User: The target is an Arm DNA-binding domain-containing protein: MKTNQTFTVIFFTRKSRSVQNLLSIYVRITILGKRAEISLKRKIDAGQWDCIKGRGKGRSEEIRNLNAYLDQVQAKLLQCHSQLVHEDKIVSSNAIKTRFLGEDEVSRTLMDLELATKNGTKS

The starting nanobody, numbered sequentially rather than by an antibody scheme, is: QLQLVESGGGLVQAGGSMRLSCAASGSITDDVIGWHRQAPGKQRELVAAISDVITNYDDSVKGRFTISRDNTKNTVYLQMNSLKVEDTAVYYCARESDSYDGGDYWGQGTQVTVSS

Predicted starting complex, target first:
Amino acid sequence: MKTNQTFTVIFFTRKSRSVQNLLSIYVRITILGKRAEISLKRKIDAGQWDCIKGRGKGRSEEIRNLNAYLDQVQAKLLQCHSQLVHEDKIVSSNAIKTRFLGEDEVSRTLMDLELATKNGTKS
Amino acid sequence: QLQLVESGGGLVQAGGSMRLSCAASGSITDDVIGWHRQAPGKQRELVAAISDVITNYDDSVKGRFTISRDNTKNTVYLQMNSLKVEDTAVYYCARESDSYDGGDYWGQGTQVTVSS
Repeated sequence: MKTNQTFTVIFFTRKSRSVQNLLSIYVRITILGKRAEISLKRKIDAGQWDCIKGRGKGRSEEIRNLNAYLDQVQAKLLQCHSQLVHEDKIVSSNAIKTRFLGEDEVSRTLMDLELATKNGTKS
Repeated sequence: QLQLVESGGGLVQAGGSMRLSCAASGSITDDVIGWHRQAPGKQRELVAAISDVITNYDDSVKGRFTISRDNTKNTVYLQMNSLKVEDTAVYYCARESDSYDGGDYWGQGTQVTVSS
């Protein structure tokens, strides 16, 4: 039974061991009580992170760009979830992570062909 | 996995200068890279660390050492000025690991010897 199970995407941080006040940003995917985590390879000063919202604080261009990126990550993870459901595949946090990272060669190949025919990039 | 190779160590007189290099086998743009040192009989200690946001220095080297990074060469440098005999140590370059990939990655080290 996996309908109505919470699919959640939360951004969180870990403190750097080497650089005081530096945070590394991660995303956590949770579905059916199982989680997967991805490093986003982004850093932020601890004073600029809102841990309740899972977003950067303030109005600077750098923070606005970061938050737009995090929104794009969340949207893509939701899309990966929807794709797996549509394909009638097992929808696990690890499957979503694998799709997000582009490590699912068969599904990626089918997606590339579908995008090419829809966008008219083929002659 | 990322590989780190230190170079530039050697013998220098007190008051002198030396630049250490840490060459990475791949991109380090998104990494926290640190220089550590270990003097004989002492624990390894962090000297300086660099990210694209913040740098950090141990109090004993502030004003004398400068860490820098050239992302096009995948190289981190430690410029050491006004060297003291107590700076004598093996200097190691390390990449701080994400907690999901295991421990930090370390180079083999380069000896720095400061003579009076």

Expert: Every structure and change in binding described here is predicted rather than measured.

User: What does V32T/D98I do? The binder's V32 rests against target K43, while its D98 hydrogen-bonds to target Y26 and S39 and forms a salt bridge with K41.

Expert: This mutant comes out far behind the starting design in the prediction, with no reliable binding pose. Removing the charge that pairs with target K41 is a plausible cause, though the more polar threonine may contribute.

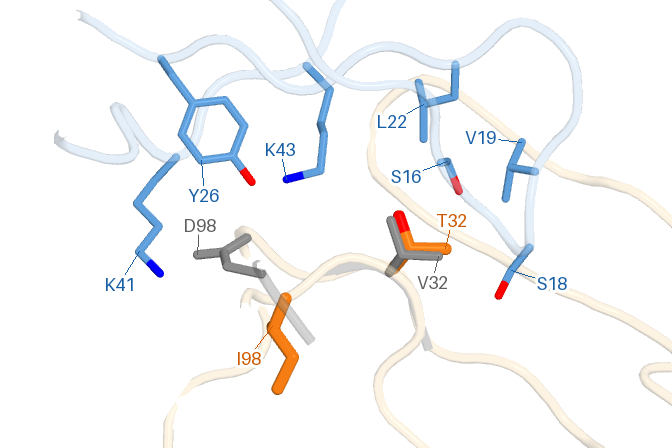
V32T/D98I is overlaid on the earlier pose near target Y26, K41 and K43, with old side chains gray, new ones orange and target residues blue. These views use one predicted model apiece and draw its polar contacts as dashes; the description keeps to bonds found in a majority of the models.

User: And S51K/V53W/D98F? Besides replacing D98, it changes CDR2, where S51 grazes target L22 and V53 lies against L22 and K43.

Expert: The prediction puts it far behind and cannot place it convincingly. Bulky rings may crowd the site, and losing an acid while adding a lysine probably suits this basic surface poorly.

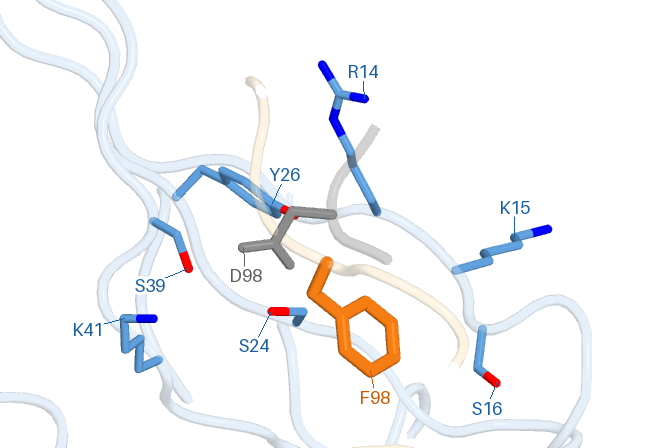
D98F is shown with target residues including Y26, S39 and K41.

User: What about A49V/S51I? The binder's A49 sits against target S18, and S51 only brushes target L22.

Expert: It falls far behind in the prediction. No dependable pose emerges, so it is only an inference that the branched side chains need more room than is available.

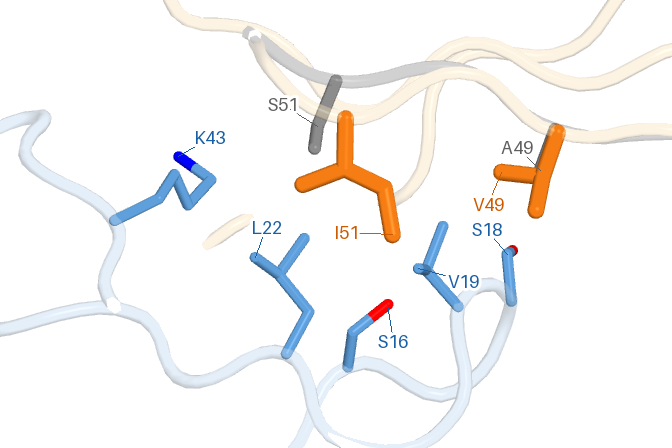
A49V/S51I is laid onto the earlier pose near target S18, V19 and L22.

User: How does S97Y/D104G fare? In CDR3, the backbone of S97 hydrogen-bonds to target R17, and D104 forms a salt bridge with that arginine.

Expert: It comes out behind in the prediction. The binder adopts a different pose, with Y97 against target R28 and its backbone bonded to R35, while G104 makes no lasting contact. Losing both links to R17 may let the loop wander.

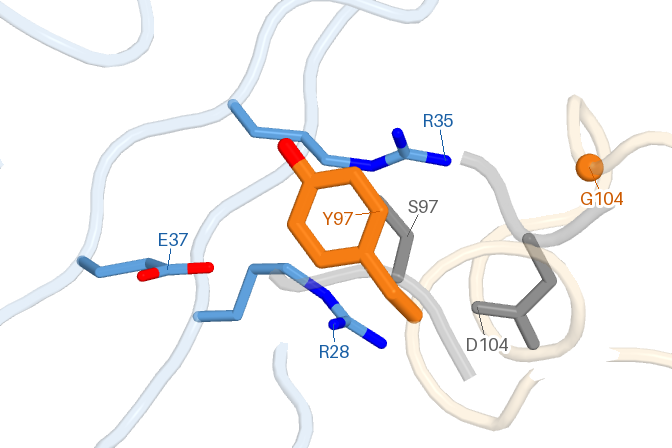
S97Y/D104G appears near target R28, R35 and E37, with the old binder laid onto the new pose.

User: What happens with I54G/S97V/D98E? The binder's I54 touches target V19, L22 and D45, while S97 holds target R17 and D98 pairs with target K41.

Expert: The mutant lands far behind, without a trustworthy predicted pose. Glutamate keeps the charge but may be too long, and glycine strips away a packing side chain. These effects cannot be separated from that of S97V.

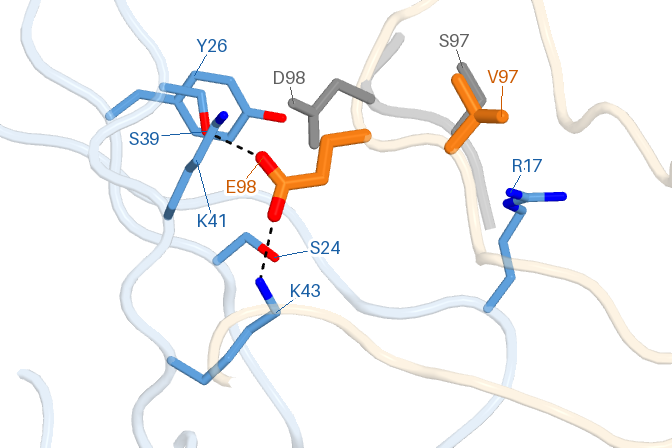
S97V/D98E is shown near target R17, Y26, S39 and K41.

User: And S99T/Y100F? The binder's S99 hydrogen-bonds to target R14. Its Y100 bonds to target R14 and E37 and lies against Y26 and E37.

Expert: The prediction has it about level. T99 makes no stable contact, but F100 rests on target R14, Y26 and E37, and the binder's D98 gains a backbone hydrogen bond to Y26. These contacts may offset the lost hydroxyl bonds. The starting design remains the running best.

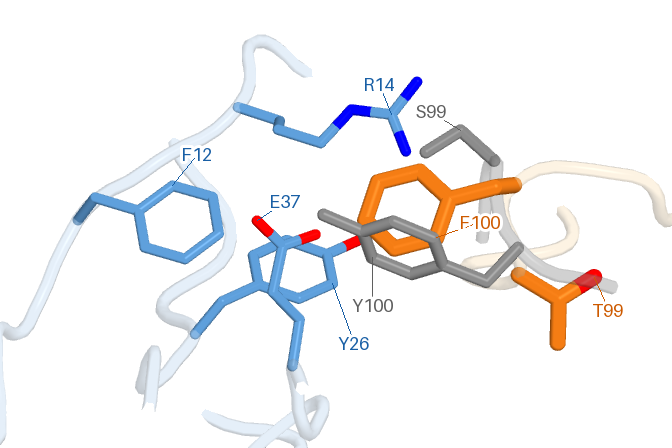
S99T/Y100F is shown with target F12, R14, Y26 and E37.

User: What about S51F/S97Q/D104Y? That changes the binder's light contact with target L22 and two of its links to R17.

Expert: It also comes out roughly even and is not kept. F51 meets target L22 and K43, but binder V53 loses both and I54 loses L22, suggesting that packing is merely traded. Q97 has no steady partner, Y104 leans on target R17 and hydrogen-bonds to S18, and binder D98 adds links to target Y26 and K43.

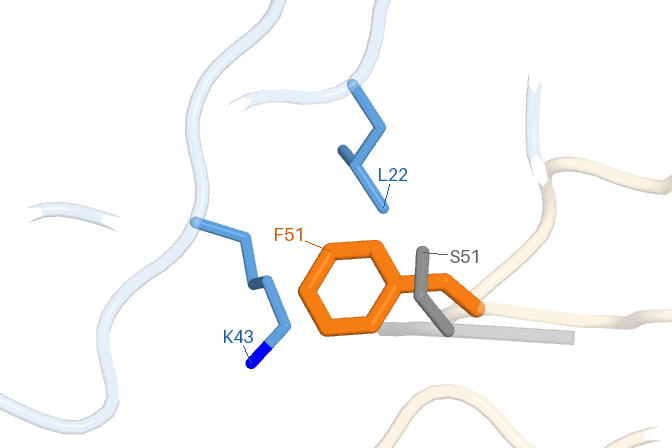
S51F is shown beside target L22 and K43.

User: How does D31S/I54K/S97P do? The binder's D31 has no regular contact, I54 touches target V19, L22 and D45, and S97 bonds to target R17.

Expert: Predicted binding is about unchanged, so the running best stands. K54 still touches target V19 and L22, adding a salt bridge with D45 and a hydrogen bond to the Q20 backbone. P97 rests against target R17 without the backbone bond, and S31 stays unengaged. The contacts do not explain why the new salt bridge brings no net gain.

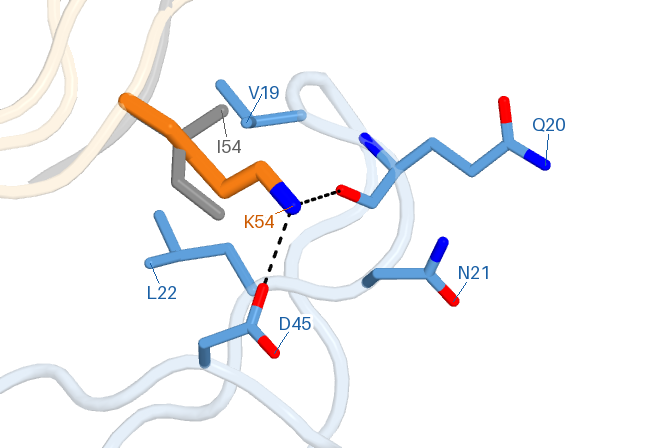
I54K is shown with target V19, Q20, L22 and D45.

User: And V32I/I54K/S97P? The same substitutions at 54 and 97 now accompany one at CDR1's V32, which touches target K43.

Expert: This mutant comes out ahead in the prediction and becomes the running best. I32 reaches target L22 as well as K43, K54 repeats its new contacts, and P97 just grazes target R17. Comparison with the previous mutant points to isoleucine's extra nonpolar reach, although the two also differ at position 31.

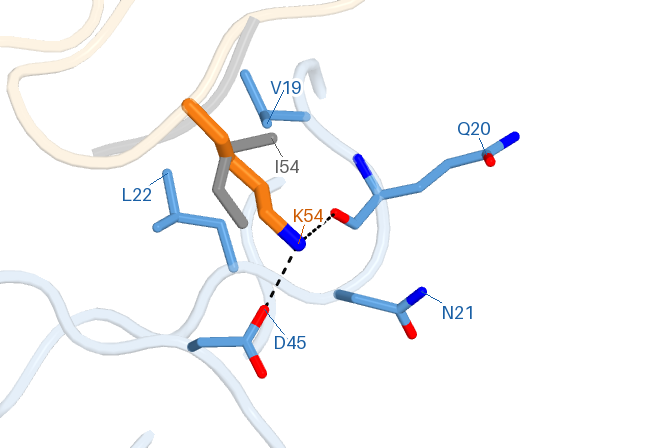
I54K appears among target V19, Q20, N21, L22 and D45.

User: From there, what does K54Y/D98M do? The binder's K54 pairs with target D45, and its D98 with target K41.

Expert: It drops far behind in the prediction, and no credible pose is found. Removing both salt bridges at once is the likely reason.

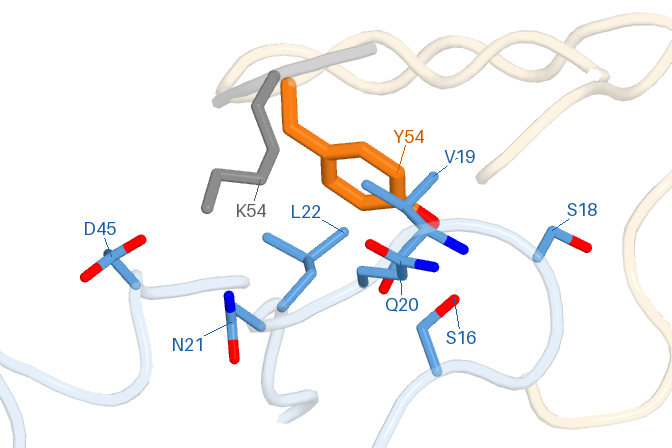
K54Y is overlaid on the earlier pose near target V19, L22 and D45.

User: What about D52S/P97L? The binder's D52 only brushes target K43, as P97 does target R17.

Expert: The two designs come out about even, and neither substitution is carried forward. The new side chains remain just as peripheral, which may explain the tolerance, although binder S99 and Y100 lose contacts with target Y26, and Y100 loses its bond to E37.

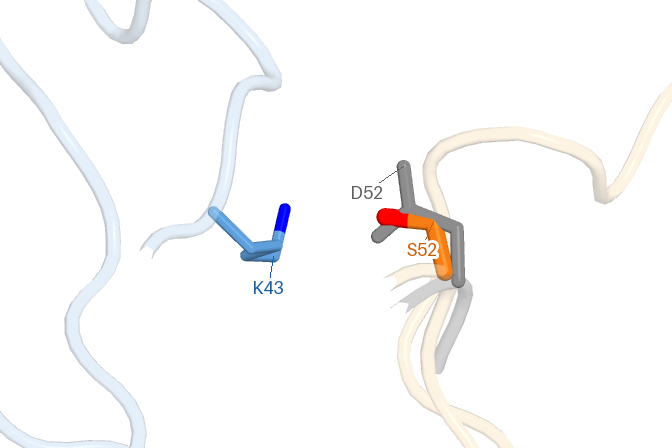
D52S is shown beside target K43.

User: And A49L/E96S? The binder's A49 touches target S18. Its E96 nestles against the same loop, hydrogen-bonding to S16, S18 and the backbone of R17 and S18.

Expert: The prediction leaves it far behind, with no reliable placement. Serine is probably too short to reproduce glutamate's network, and leucine may crowd target S18.

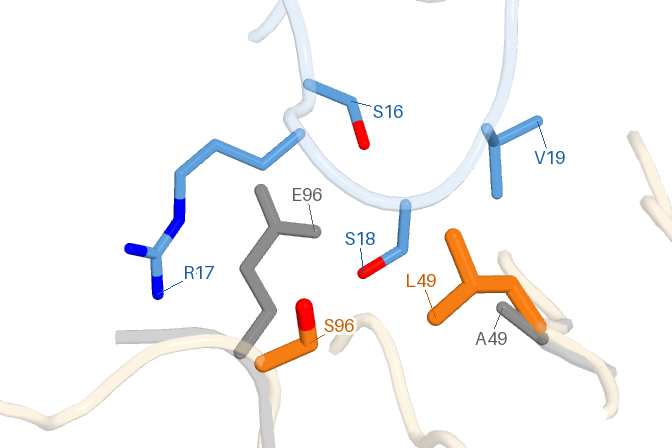
A49L/E96S is laid onto the earlier pose beside target S16, R17, S18 and V19.

User: How does Y100F/D104F fare? The binder's Y100 lies against target Y26 and E37 and bonds to E37, while D104 pairs with target R17.

Expert: It moves ahead in the prediction and is the new running best. F100 rests on target R14. F104 and P97 lie against target R17, which also gains a hydrogen bond from the binder's G102 backbone. Binder D98 trades its Y26 packing and S39 bond for a backbone bond to target Y26, which S99 loses. Closer enclosure of R17 may explain the gain, but neither substitution is tested alone.

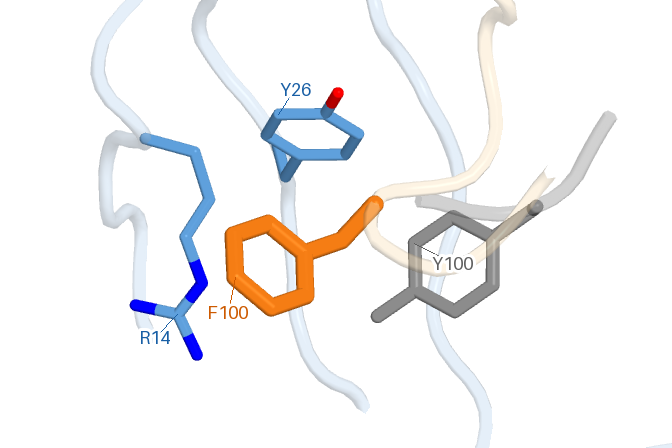
Y100F appears near target R14 and Y26, with the old binder laid onto the new pose.

User: What about T55W/S99Q? The binder's T55 skims target V19, and S99 now only skims target R17 and Y26.

Expert: It comes out about level, leaving the running best in place. W55 hardly reaches target V19, Q99 brushes target S39, and binder K54 shifts from target V19 to N21. Both substituted positions seem to lie at the rim.

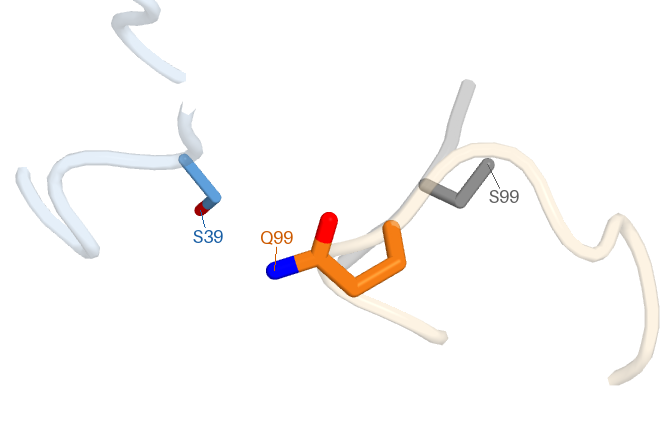
S99Q is shown beside target S39.

User: And D52W/D98T? The binder's D52 grazes target K43, while D98 pairs with target K41 and bonds through its backbone to Y26.

Expert: This one is far behind in the prediction and lacks a convincing pose. Loss of the aspartate is the likelier cause, given the earlier D98 mutants, though tryptophan's bulk could also matter.

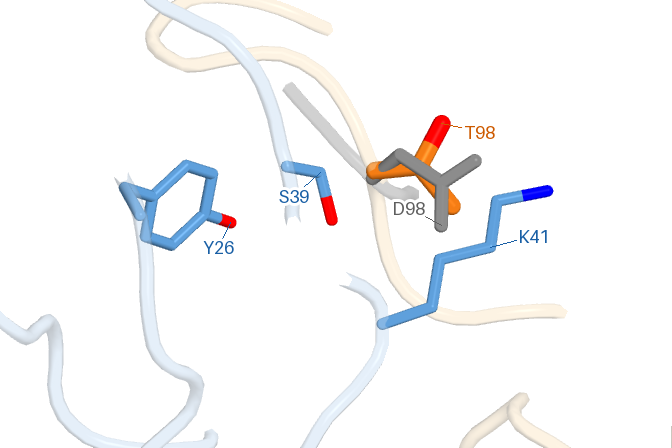
D98T is shown with target Y26, S39 and K41.

User: What does D30Q/K54V do? The binder's D30 touches target K41 and bonds through its backbone to K43. Its K54 lies along target V19 and L22 and pairs with D45.

Expert: It comes out behind in the prediction. Q30 preserves the old contacts, whereas V54 loses the salt bridge and scarcely reaches target V19 and L22. The short valine is therefore the more probable cause.

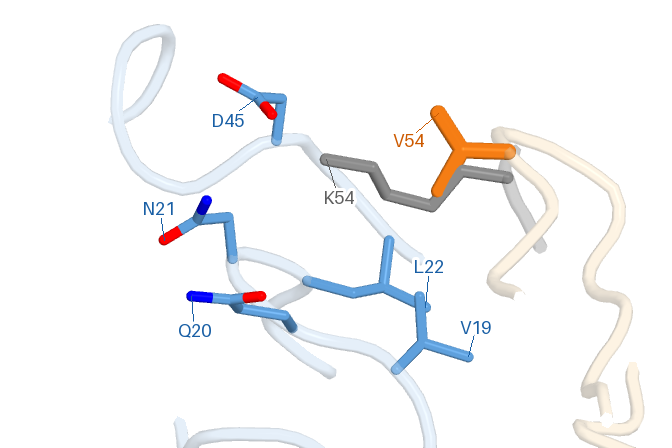
K54V is shown near target V19, L22 and D45.

User: How about T29S/F100Y? The binder's T29 has no consistent contact, and F100 rests on target R14.

Expert: The prediction puts it ahead, making it the running best. S29 remains unengaged, while the restored Y100 touches target F12, R14 and Y26 and hydrogen-bonds to E37. Its hydroxyl plausibly anchors the ring, which suggests that the earlier Y100F/D104F gain owes more to F104.

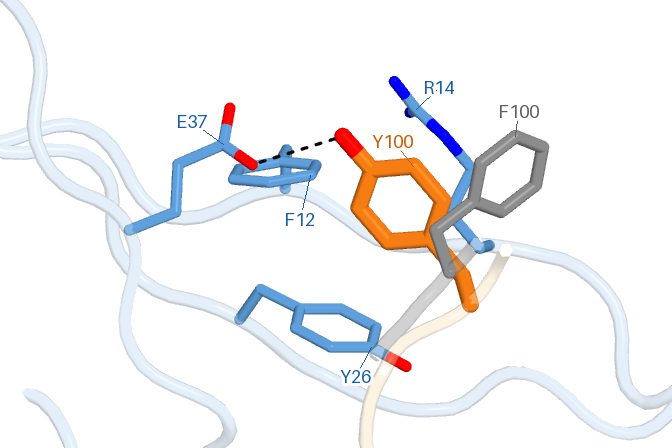
F100Y is shown with target F12, R14, Y26 and E37.

User: And K54S/Y100M? The binder's K54 spans target V19, L22 and D45, and Y100 spans target F12, R14, Y26 and E37.

Expert: It falls far behind in the prediction. S54 only grazes target V19 and L22, M100 keeps just target R14, and binder D98 loses its packing against target K41. Two separate patches probably weaken together.

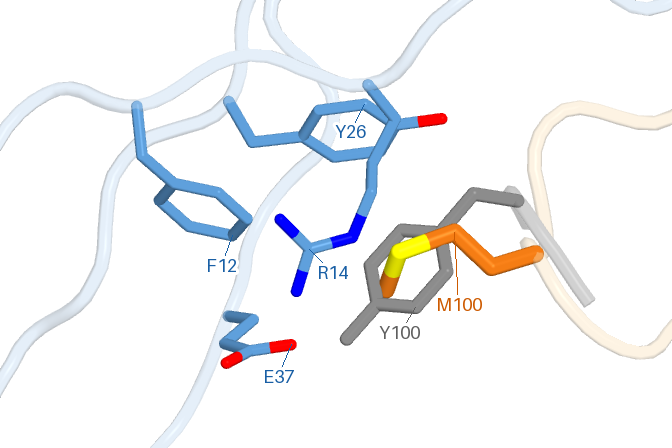
Y100M appears beside target F12, R14, Y26 and E37.

User: Which design is best overall?

Expert: The one carrying T29S/V32I/I54K/S97P/D104F comes out far ahead of the start, with a confidently predicted interface: QLQLVESGGGLVQAGGSMRLSCAASGSISDDIIGWHRQAPGKQRELVAAISDVKTNYDDSVKGRFTISRDNTKNTVYLQMNSLKVEDTAVYYCAREPDSYDGGFYWGQGTQVTVSS

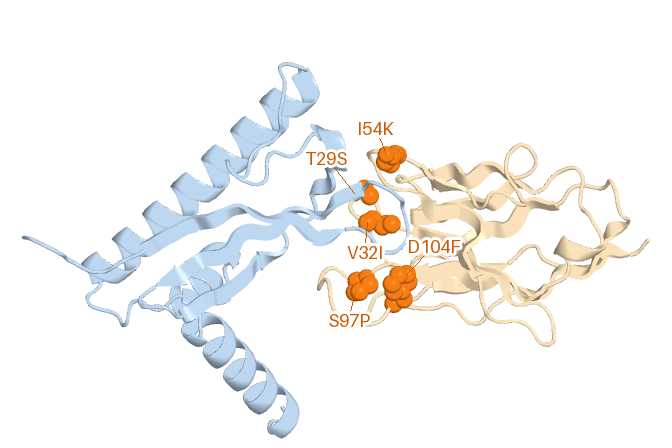
The whole final complex shows the target in pale blue, the binder in pale orange and side chains that differ from the start as orange spheres.

User: What does this target want from a binder?

Expert: The predictions favor a CDR3 combining acids with aromatic rings. Glutamate at 96 holds the target's S16 to S18 loop, and aspartate at 98 pairs with target K41. Tyrosine at 100 covers target F12, R14 and Y26 while bonding to E37, though phenylalanine is tolerated. Phenylalanine at 104 and proline at 97 lie against target R17.

Elsewhere, they favor isoleucine at 32 and valine at 53 against target L22 and K43, and a small residue at 49 beside target S18. Lysine suits 54, where its long chain meets target V19 and L22 and its charge meets D45. Binder positions 55 and 99 appear permissive.

Because substitutions always come in groups, each preference is an inference. With that limit, the predictions argue against enlarging A49, shortening residue 54 or E96, removing the ring at 100 and, most consistently, replacing D98, even with glutamate.